The target is a bacterial haloacid dehalogenase.

Target sequence: MQITPSEIAFDFDGVIADTFRLFVSLAKSRYNVEINYEDITDYEFLNVIDMDREHAFELIDILTNYPHELDLMPNRGAVDVLTRMASMSPLLCVTARPFAKPIEQWFEKHLPRLLPECIQVAATGISSKKLDILSGTRVRYFIDDRLDTCVMLADAGITPILYTQPWNQRPHSFHEVGSWEEIASLIDWNSSSADTRTCLKP

Starting binder sequence: GLRAELARLKAEQKPVWLKILFSQMKIERSGKDEPADVAELERLMAEFTKLMAKSDVSAAKVKAWDARNGN

Co-folded model of the target and the binder:
């Protein structure tokens, strides 16, 4: 696959950001709850972890609303690859999270070379609404860690690429990536662009 | 004081945040975008945005006070 940078967009959690690993770390540090990341085998992870629901909801709250104030790390290689892609085309991040602002603040912290106007964060609140965002764009490829979302996108003619995670190991036919190095291998770094907009700070 | 006001505002946000979370879970589990459920989620998101704006102002005041007082 050789994908033009303007034709691909990305989910946030589990793709750009290592959100569930931070959840595991906080469960240990705040509530002394031991969770093995590899045991999170359902996207509805409250179904597969042994944790007080109120404590889990408190962690979900801070991860959703204050990710920029936490040690929420990018997945390995994400910053470098996204920065390189931004030199060729503005970035689009589409998420079922309810609010874009916490993610925009996270990007300002972790992608300091990127001009804010060159990354769009679309927070849909609902996974199914991702199609509404993508259908209005040139995007033909979308990287997501949730199989149900990949099925929905494929049915609508957007080619999903599944980011490998413990919660998506059911049989499927989608192209799969396990790292940002593999994502980078899919990108046409030699594609021409008429857009001369500079998206990186000097 | 400033810290007590911030704590009060965050406590006011929490019930609305939980309603958003449960609203998202309801829509996800149903597998359908029922118009009434989507409208309720959108209303809650707008309500939370207003509350977050207030707590952001309060948090900035706390941060500025801490900086002036060597914290």
């Amino acid at each position: 696959m050789q994908i033009t940078p303007s034709e691909i967009a990305f989910d946030f959690d589990g793709v750009i950001a290592d959100t569930f690993r931070l959840f595991v770390s906080l469960a240990k540090s705040r509530y002394n709850v031991e969770i093995n990341y590899e045991d999170i085998t359902d996207y509805e992870f409250l179904n597969v972890i042994d944790m007080d629901r109120e404590h889990a909801f408190e962690l979900i709250d801070i991860l959703t609303n204050y990710p920029h104030e936490l040690d929420l790390m990018p997945n390995r290689g994400a910053v470098d690859v996204l920065t390189r892609m931004a030199s060729m085309s503005p970035l689009l991040c589409v998420t079922a999270r309810p609010f874009a602002k916490p993610i925009e603040q996270w990007f300002e912290k972790h992608l300091p070379r990127l001009l804010p106007e060159c990354i769009q964060v679309a927070a849909t609140g609902i996974s199914s609404k991702k199609l509404d965002i993508l259908s209005g764009t040139r995007v033909r490829y979308f990287i997501d860690d949730r199989l149900d979302t990949c099925v929905m996108l494929a049915d609508a003619g957007i080619t999903p690429i599944l980011y490998t995670q413990p919660w998506n190991q059911r049989p499927h036919s989608f192209h799969e990536v396990g790292s940002w190095e593999e994502i980078a291998s899919l990108i046409d770094w030699n594609s021409s662009s008429a857009d001369t907009r500079t998206c990186l700070k000097p | 004081g400033l810290r007590a006001e911030l704590a009060r505002l965050k406590a006011e946000q929490k019930p609305v945040w939980l309603k958003i979370l449960f609203s998202q879970m309801k829509i996800e589990r149903s597998g359908k975008d029922e118009p009434a459920d989507v409208a309720e989620l959108e209303r809650l998101m707008a309500e939370f945005t207003k509350l977050m704006a207030k707590s952001d102002v309060s948090a900035a005041k706390v941060k500025a006070w801490d900086a002036r007082n060597g914290n």

All structures and binding outcomes described here are computed predictions, not measurements.

The first design applies Q24H to the starting binder, our initial template. In the binder's first helix, Q24 hydrogen bonds to the backbone of target residues A96 and G125. The Q24H variant gives a loss in predicted affinity. Histidine keeps the bond to G125 but only rests against A96, and contacts also shift around binder W17. A likely reason for the loss is that the flexible glutamine amide can satisfy both backbone partners, whereas a rigid ring cannot. The template keeps Q24.

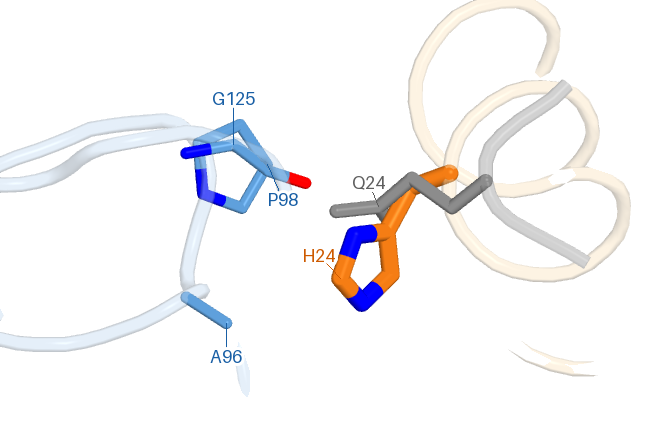
Q24H beside target A96, P98 and G125, with the old side chain in gray, the new one in orange and target residues in blue. Here and below, any dashes link polar atoms that lie close in one sampled model; the text follows the consensus of the predictions, so the two can differ.

Next consider I20S, one turn earlier on that helix, where isoleucine lies against target P98 and F99. The change seems to hurt predicted binding. Serine loses P98 and only grazes F99. Proline and phenylalanine offer a nonpolar surface, and a short, polar side chain is probably ill suited to covering it. I20 stays.

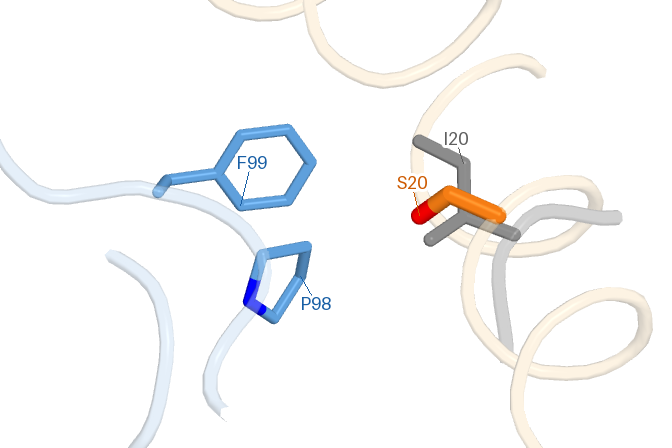
I20S with target P98 and F99.

The swap W17F alters a first-helix residue that sits against target I60, D61, T64 and P98. In the modelled complex, the W17F variant binds more favorably than the template. Phenylalanine retains I60, D61 and T64, gives up P98, and picks up N65 and F99. The smaller ring may settle more comfortably between the target's helix and its F99 loop while still providing an aromatic face. This design becomes the template.

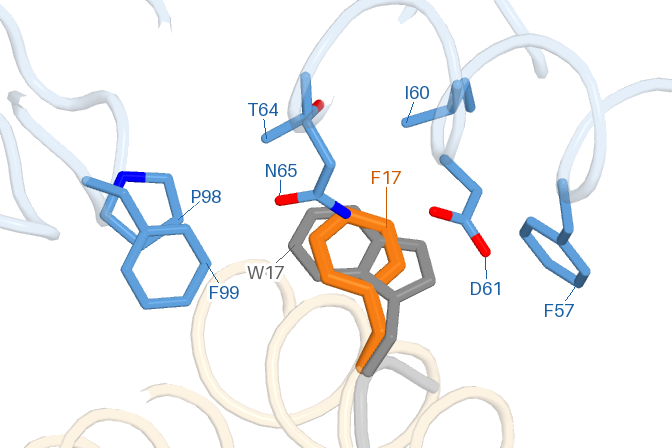
W17F among target I60, D61, T64, N65, P98 and F99.

With K10M, we move to a first-helix lysine that only brushes target Y66. In predicted binding, K10M leaves the binder on par with the template. Methionine makes the same glancing contact, so this position apparently contributes little here, with or without a charge. The swap is not carried forward.

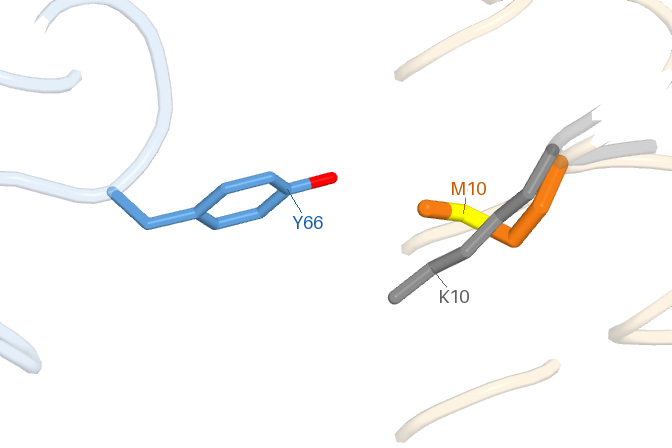
K10M near target Y66.

In the binder's second helix, M52Y replaces a methionine that leans on target N65 and Y66. The result is parity in predicted affinity. Tyrosine lies against target N65, F99, K101 and P102, and hydrogen bonds to Q105 and the N65 backbone. Binder D56 also gains a bond to Q105. However, position 52 leaves target Y66, and binder M45 leaves target F99. These changes may cancel, a reminder that a longer list of contacts need not mean stronger predicted binding. The template is unchanged.

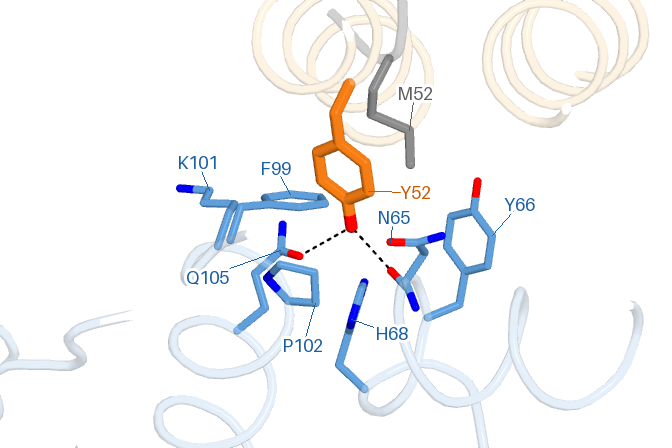
M52Y with target N65, Y66, F99, K101, P102 and Q105.

Now take Q13Y, Q24Y and F48E together. In the template, Q13 on the first helix hydrogen bonds to target Y66, Q24 bonds to the target backbone at A96 and G125, and F48 on the second helix rests on target N65 and F99. The combination appears to hurt predicted binding badly.

Binder Y13 still bonds to Y66 and also lies against it. Binder E48 bonds to N65 and touches F99, while Y24 contacts target G125 and I126 without either backbone bond. Elsewhere, binder F17 loses F99 and binder M52 loses N65. The missing backbone bonds are a plausible cause, given Q24H, but a charge beside F99 or added bulk at position 13 could also be costly. None of these swaps is kept.

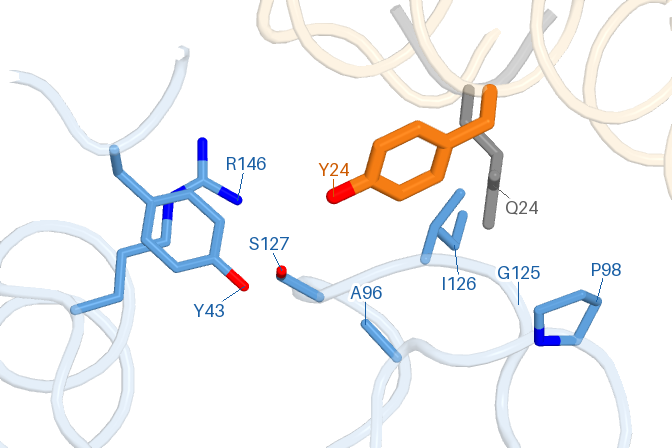
Q24Y with target A96, P98, G125, I126 and R146.

Another design combines Q13V, F17S and F48Y. Before the swaps, Q13 bonds to target Y66, F17 touches target I60, D61, T64, N65 and F99, and F48 shares the last two of these partners. Modelled with the target, this variant binds less favorably than the template.

Valine makes no lasting contact. Serine hydrogen bonds to D61 and N65, and tyrosine keeps the contacts of F48 while adding a bond to N65. Binder M45 and M52 also slip away from target F99 and N65, respectively. The new hydrogen bonds probably cannot repay the loss of the ring at position 17, since polar groups must give up bonds to water to form them. The individual effects are not separated, and the template stands.

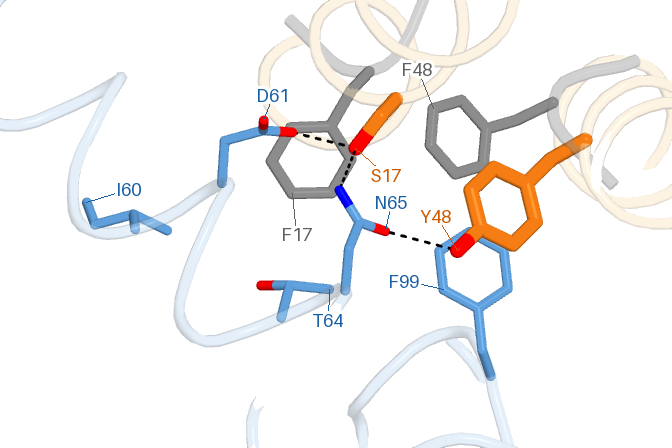
F17S and F48Y with target I60, D61, T64, N65 and F99.

The single swap Q13W replaces the glutamine that hydrogen bonds to target Y66. It is predicted to make the binder far inferior to the template. Tryptophan lies against Y66 without the hydrogen bond. Its large ring system may be hard to accommodate here, although the contacts alone do not explain so large a drop. Q13 remains.

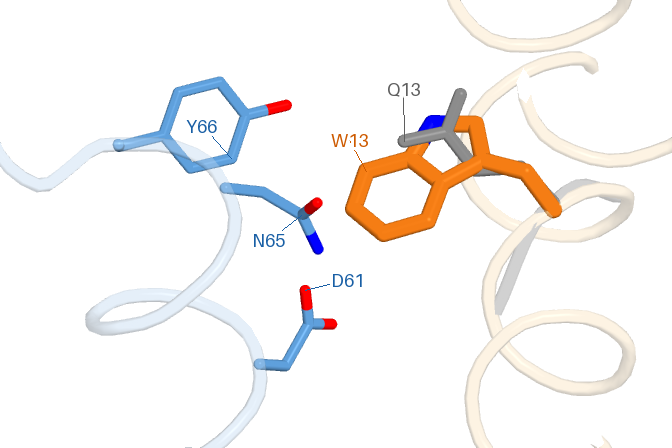
Q13W beside target D61, N65 and Y66.

The swaps I20V, F48H and M52Y span both helices. On the target, I20 covers P98 and F99, F48 meets N65 and F99, and M52 meets N65 and Y66. This variant yields a gain in predicted affinity.

Valine keeps both P98 and F99, as serine did not. Histidine stays against F99 and hydrogen bonds to N65, which plausibly suits a spot that is part aromatic and part polar. Tyrosine again bonds to target Q105 and the N65 backbone, and lies along N65, K101 and P102. In addition, binder Q24 reaches P98 and binder D56 bonds to Q105. Because M52Y alone made no clear difference, the gain presumably involves one or both of the other swaps, perhaps in concert with it. All three enter the template.

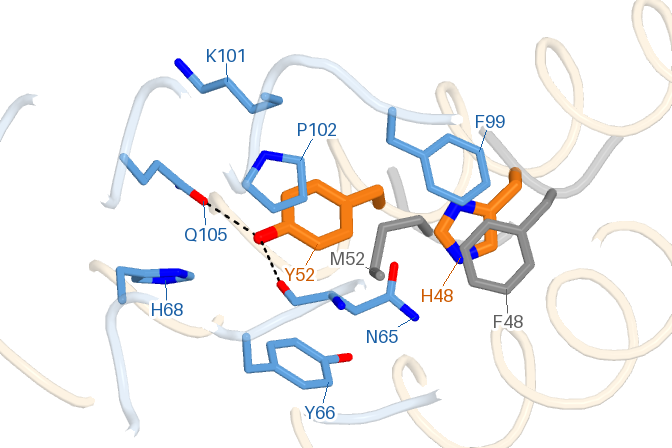
M52Y and F48H with target N65, Y66, F99, K101, P102 and Q105.

Farther along the second helix, A59V changes an alanine that has no persistent contact with the target. The swap seems to weaken predicted binding. Valine just grazes target E69, and binder Y52 gains a contact with target Y66, neither of which accounts for the loss. One possibility is that valine, branched close to the backbone, suits a helix less well than alanine. The template keeps A59.

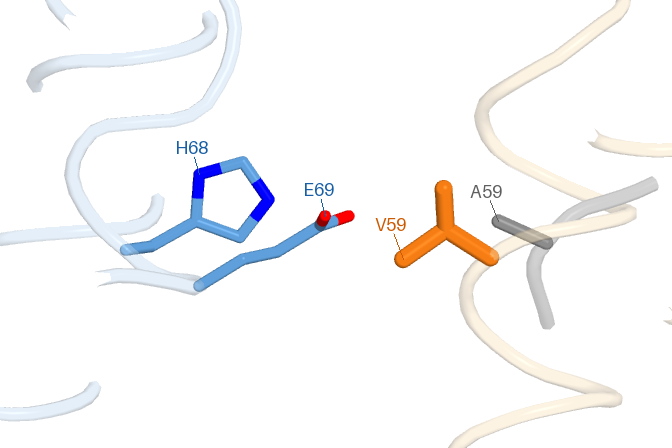
A59V near target H68 and E69.

Consider next F17R, E28W and Y52G. In the template, F17 rests on target I60, D61, T64 and F99. Binder E28, in the first helix, forms a salt bridge with target R146 but sits near the like charge of target E44. Binder Y52 engages target N65, K101, P102 and Q105. In the computed complex, this variant binds less well than the template.

Arginine forms a salt bridge with D61 and touches N65. Tryptophan lies against target Y43, E44 and R146 and hydrogen bonds to E44, while glycine holds no contact. Among other shifts, binder D56 pairs with K101, but binder Q13 and H48 lose their bonds to target Y66 and N65. The lost aromatic packing may outweigh the new interactions, though no one swap can be blamed. The design is set aside.

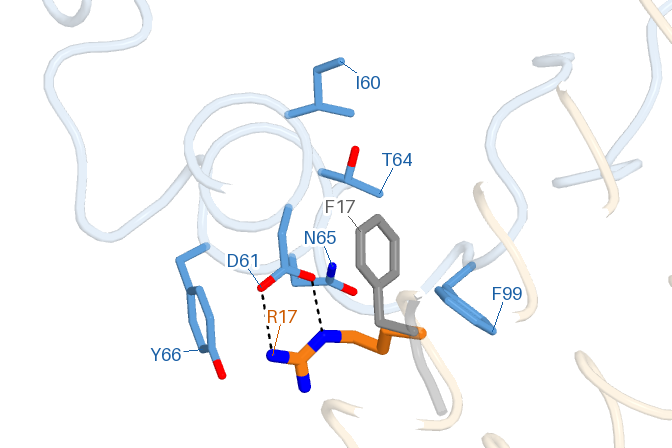
F17R with target I60, D61, T64, N65, Y66 and F99.

The swaps L21D, F22Y and Q24Y cluster on the first helix. Binder L21 touches target F57 and I60, F22 also touches F57, and Q24 bonds to the target backbone at A96 and G125 while resting on P98. Together, the swaps are expected to leave the binder much weaker than the template.

Aspartate scarcely reaches F57 and I60, and binder Y22 has no stable partner. Binder Y24 again lies on target G125 and I126 without the backbone bonds. Placing a charge at a nonpolar patch and removing those bonds are both likely costs, in unknown proportion. The template does not change.

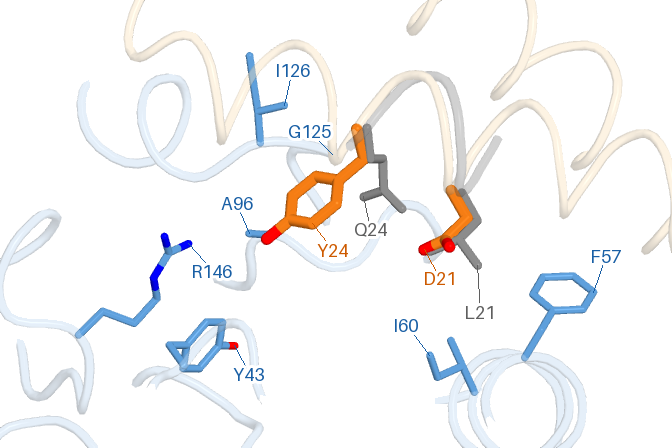
Q24Y and L21D with target F57, I60, A96, G125 and I126.

The swap Y52F removes the hydroxyl from a tyrosine that bonds to target Q105 and the N65 backbone and lies along N65, K101 and P102. Predicted affinity comes out about level. Phenylalanine makes neither hydrogen bond and rests on target N65, Y66 and P102. The tyrosine's bonds therefore seem to bring little net benefit, in keeping with M52Y alone. Y52 is retained.

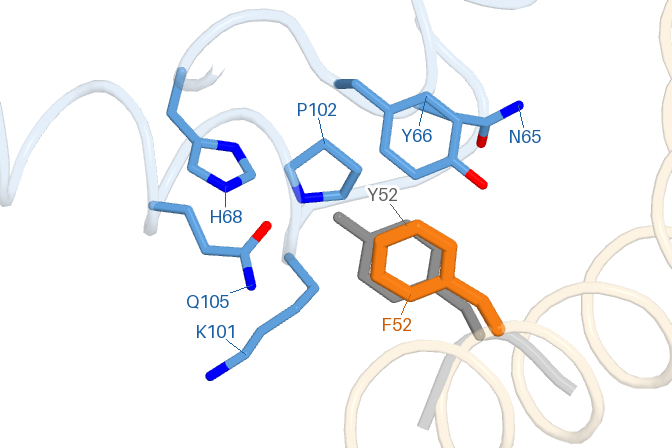
Y52F with target N65, Y66, K101, P102 and Q105.

Now combine Q13A, M45K and Y52Q. Binder Q13 bonds to target Y66, M45 on the second helix covers target P98, F99 and G125, and Y52 spans target N65, K101, P102 and Q105. These changes seem to do almost nothing to predicted binding.

Alanine is out of steady contact, lysine still lies on P98 and F99, probably through its hydrocarbon stem, and binder Q52 touches and hydrogen bonds to Y66. Binder H48 loses its bond to N65, and binder D56 trades Q105 for a salt bridge with K101. The bond from position 13 may be dispensable, or Q52 may stand in for it. If it is dispensable, bulk is the better explanation for Q13W. The swaps are not adopted.

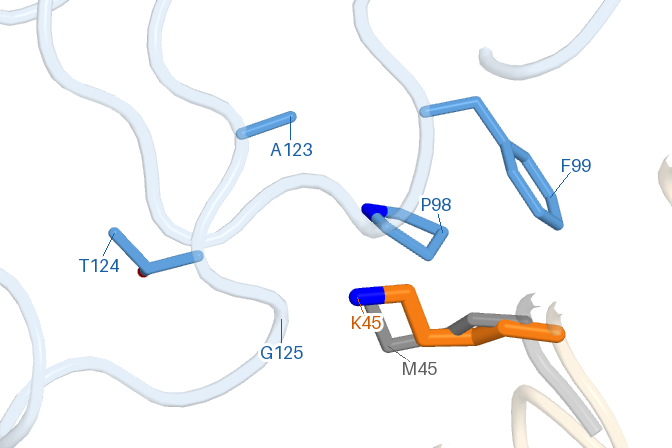
M45K with target P98, F99, A123, T124 and G125.

Another design carries V20M, L21P and L41I. In the template, V20 meets target P98 and F99, L21 meets target F57 and I60, and L41 on the second helix meets target I126. In the model, this variant binds far less favorably than the template.

Methionine and isoleucine keep their predecessors' partners, but proline retains only F57. Binder F22 loses F57, and binder Q24 loses both P98 and its bond to target A96. Proline is the leading suspect, because it lacks the backbone NH that a helix needs and could displace its neighbors, although it is not tested alone. The template is kept.

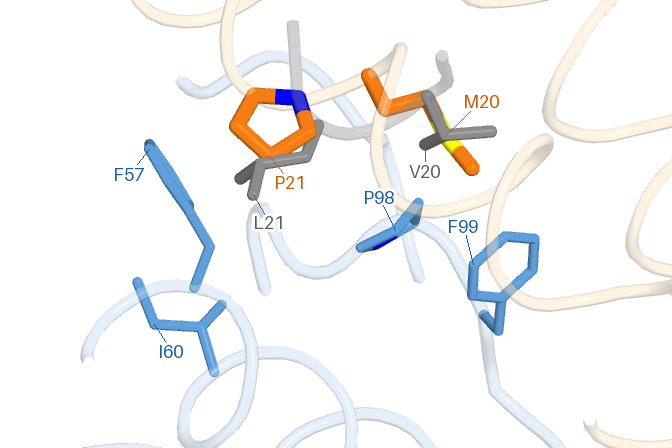
V20M and L21P with target F57, I60, P98 and F99.

The best design overall carries W17F, I20V, F48H and M52Y. It is predicted to bind far better than the starting binder, and its interface is modelled with confidence.

Final binder sequence: GLRAELARLKAEQKPVFLKVLFSQMKIERSGKDEPADVAELERLMAEHTKLYAKSDVSAAKVKAWDARNGN

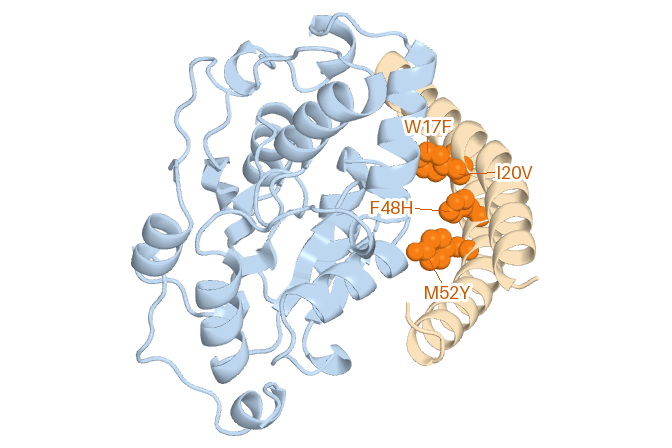
The whole final complex, with the target in pale blue, the binder in pale orange and side chains that differ from the start as orange spheres.

For this target, the predictions favor a binder that covers the nonpolar patches at F57 and I60 and at P98 and F99. On the binder's first helix, that means phenylalanine in preference to tryptophan at 17, a compact hydrophobic residue such as valine or isoleucine at 20, and probably leucine at 21, supported by F22. Glutamine is the favored residue at 24, where it bonds to the target backbone at A96 and G125. On the second helix, histidine at 48 belongs to the best combination, meeting both target N65 and F99. Position 52 is more permissive, accepting methionine, tyrosine or phenylalanine, and glutamine alongside other swaps.

The predictions argue against tryptophan at binder position 13, serine at 20, histidine at 24 and valine at 59. Less certainly, because the evidence comes from combined swaps, they also disfavor small polar or charged residues at 17, aspartate or proline at 21, and tyrosine at 24. Overall, they favor well-fitted nonpolar packing, intact helices and the bonds from binder Q24 to the target backbone over simply adding polar contacts.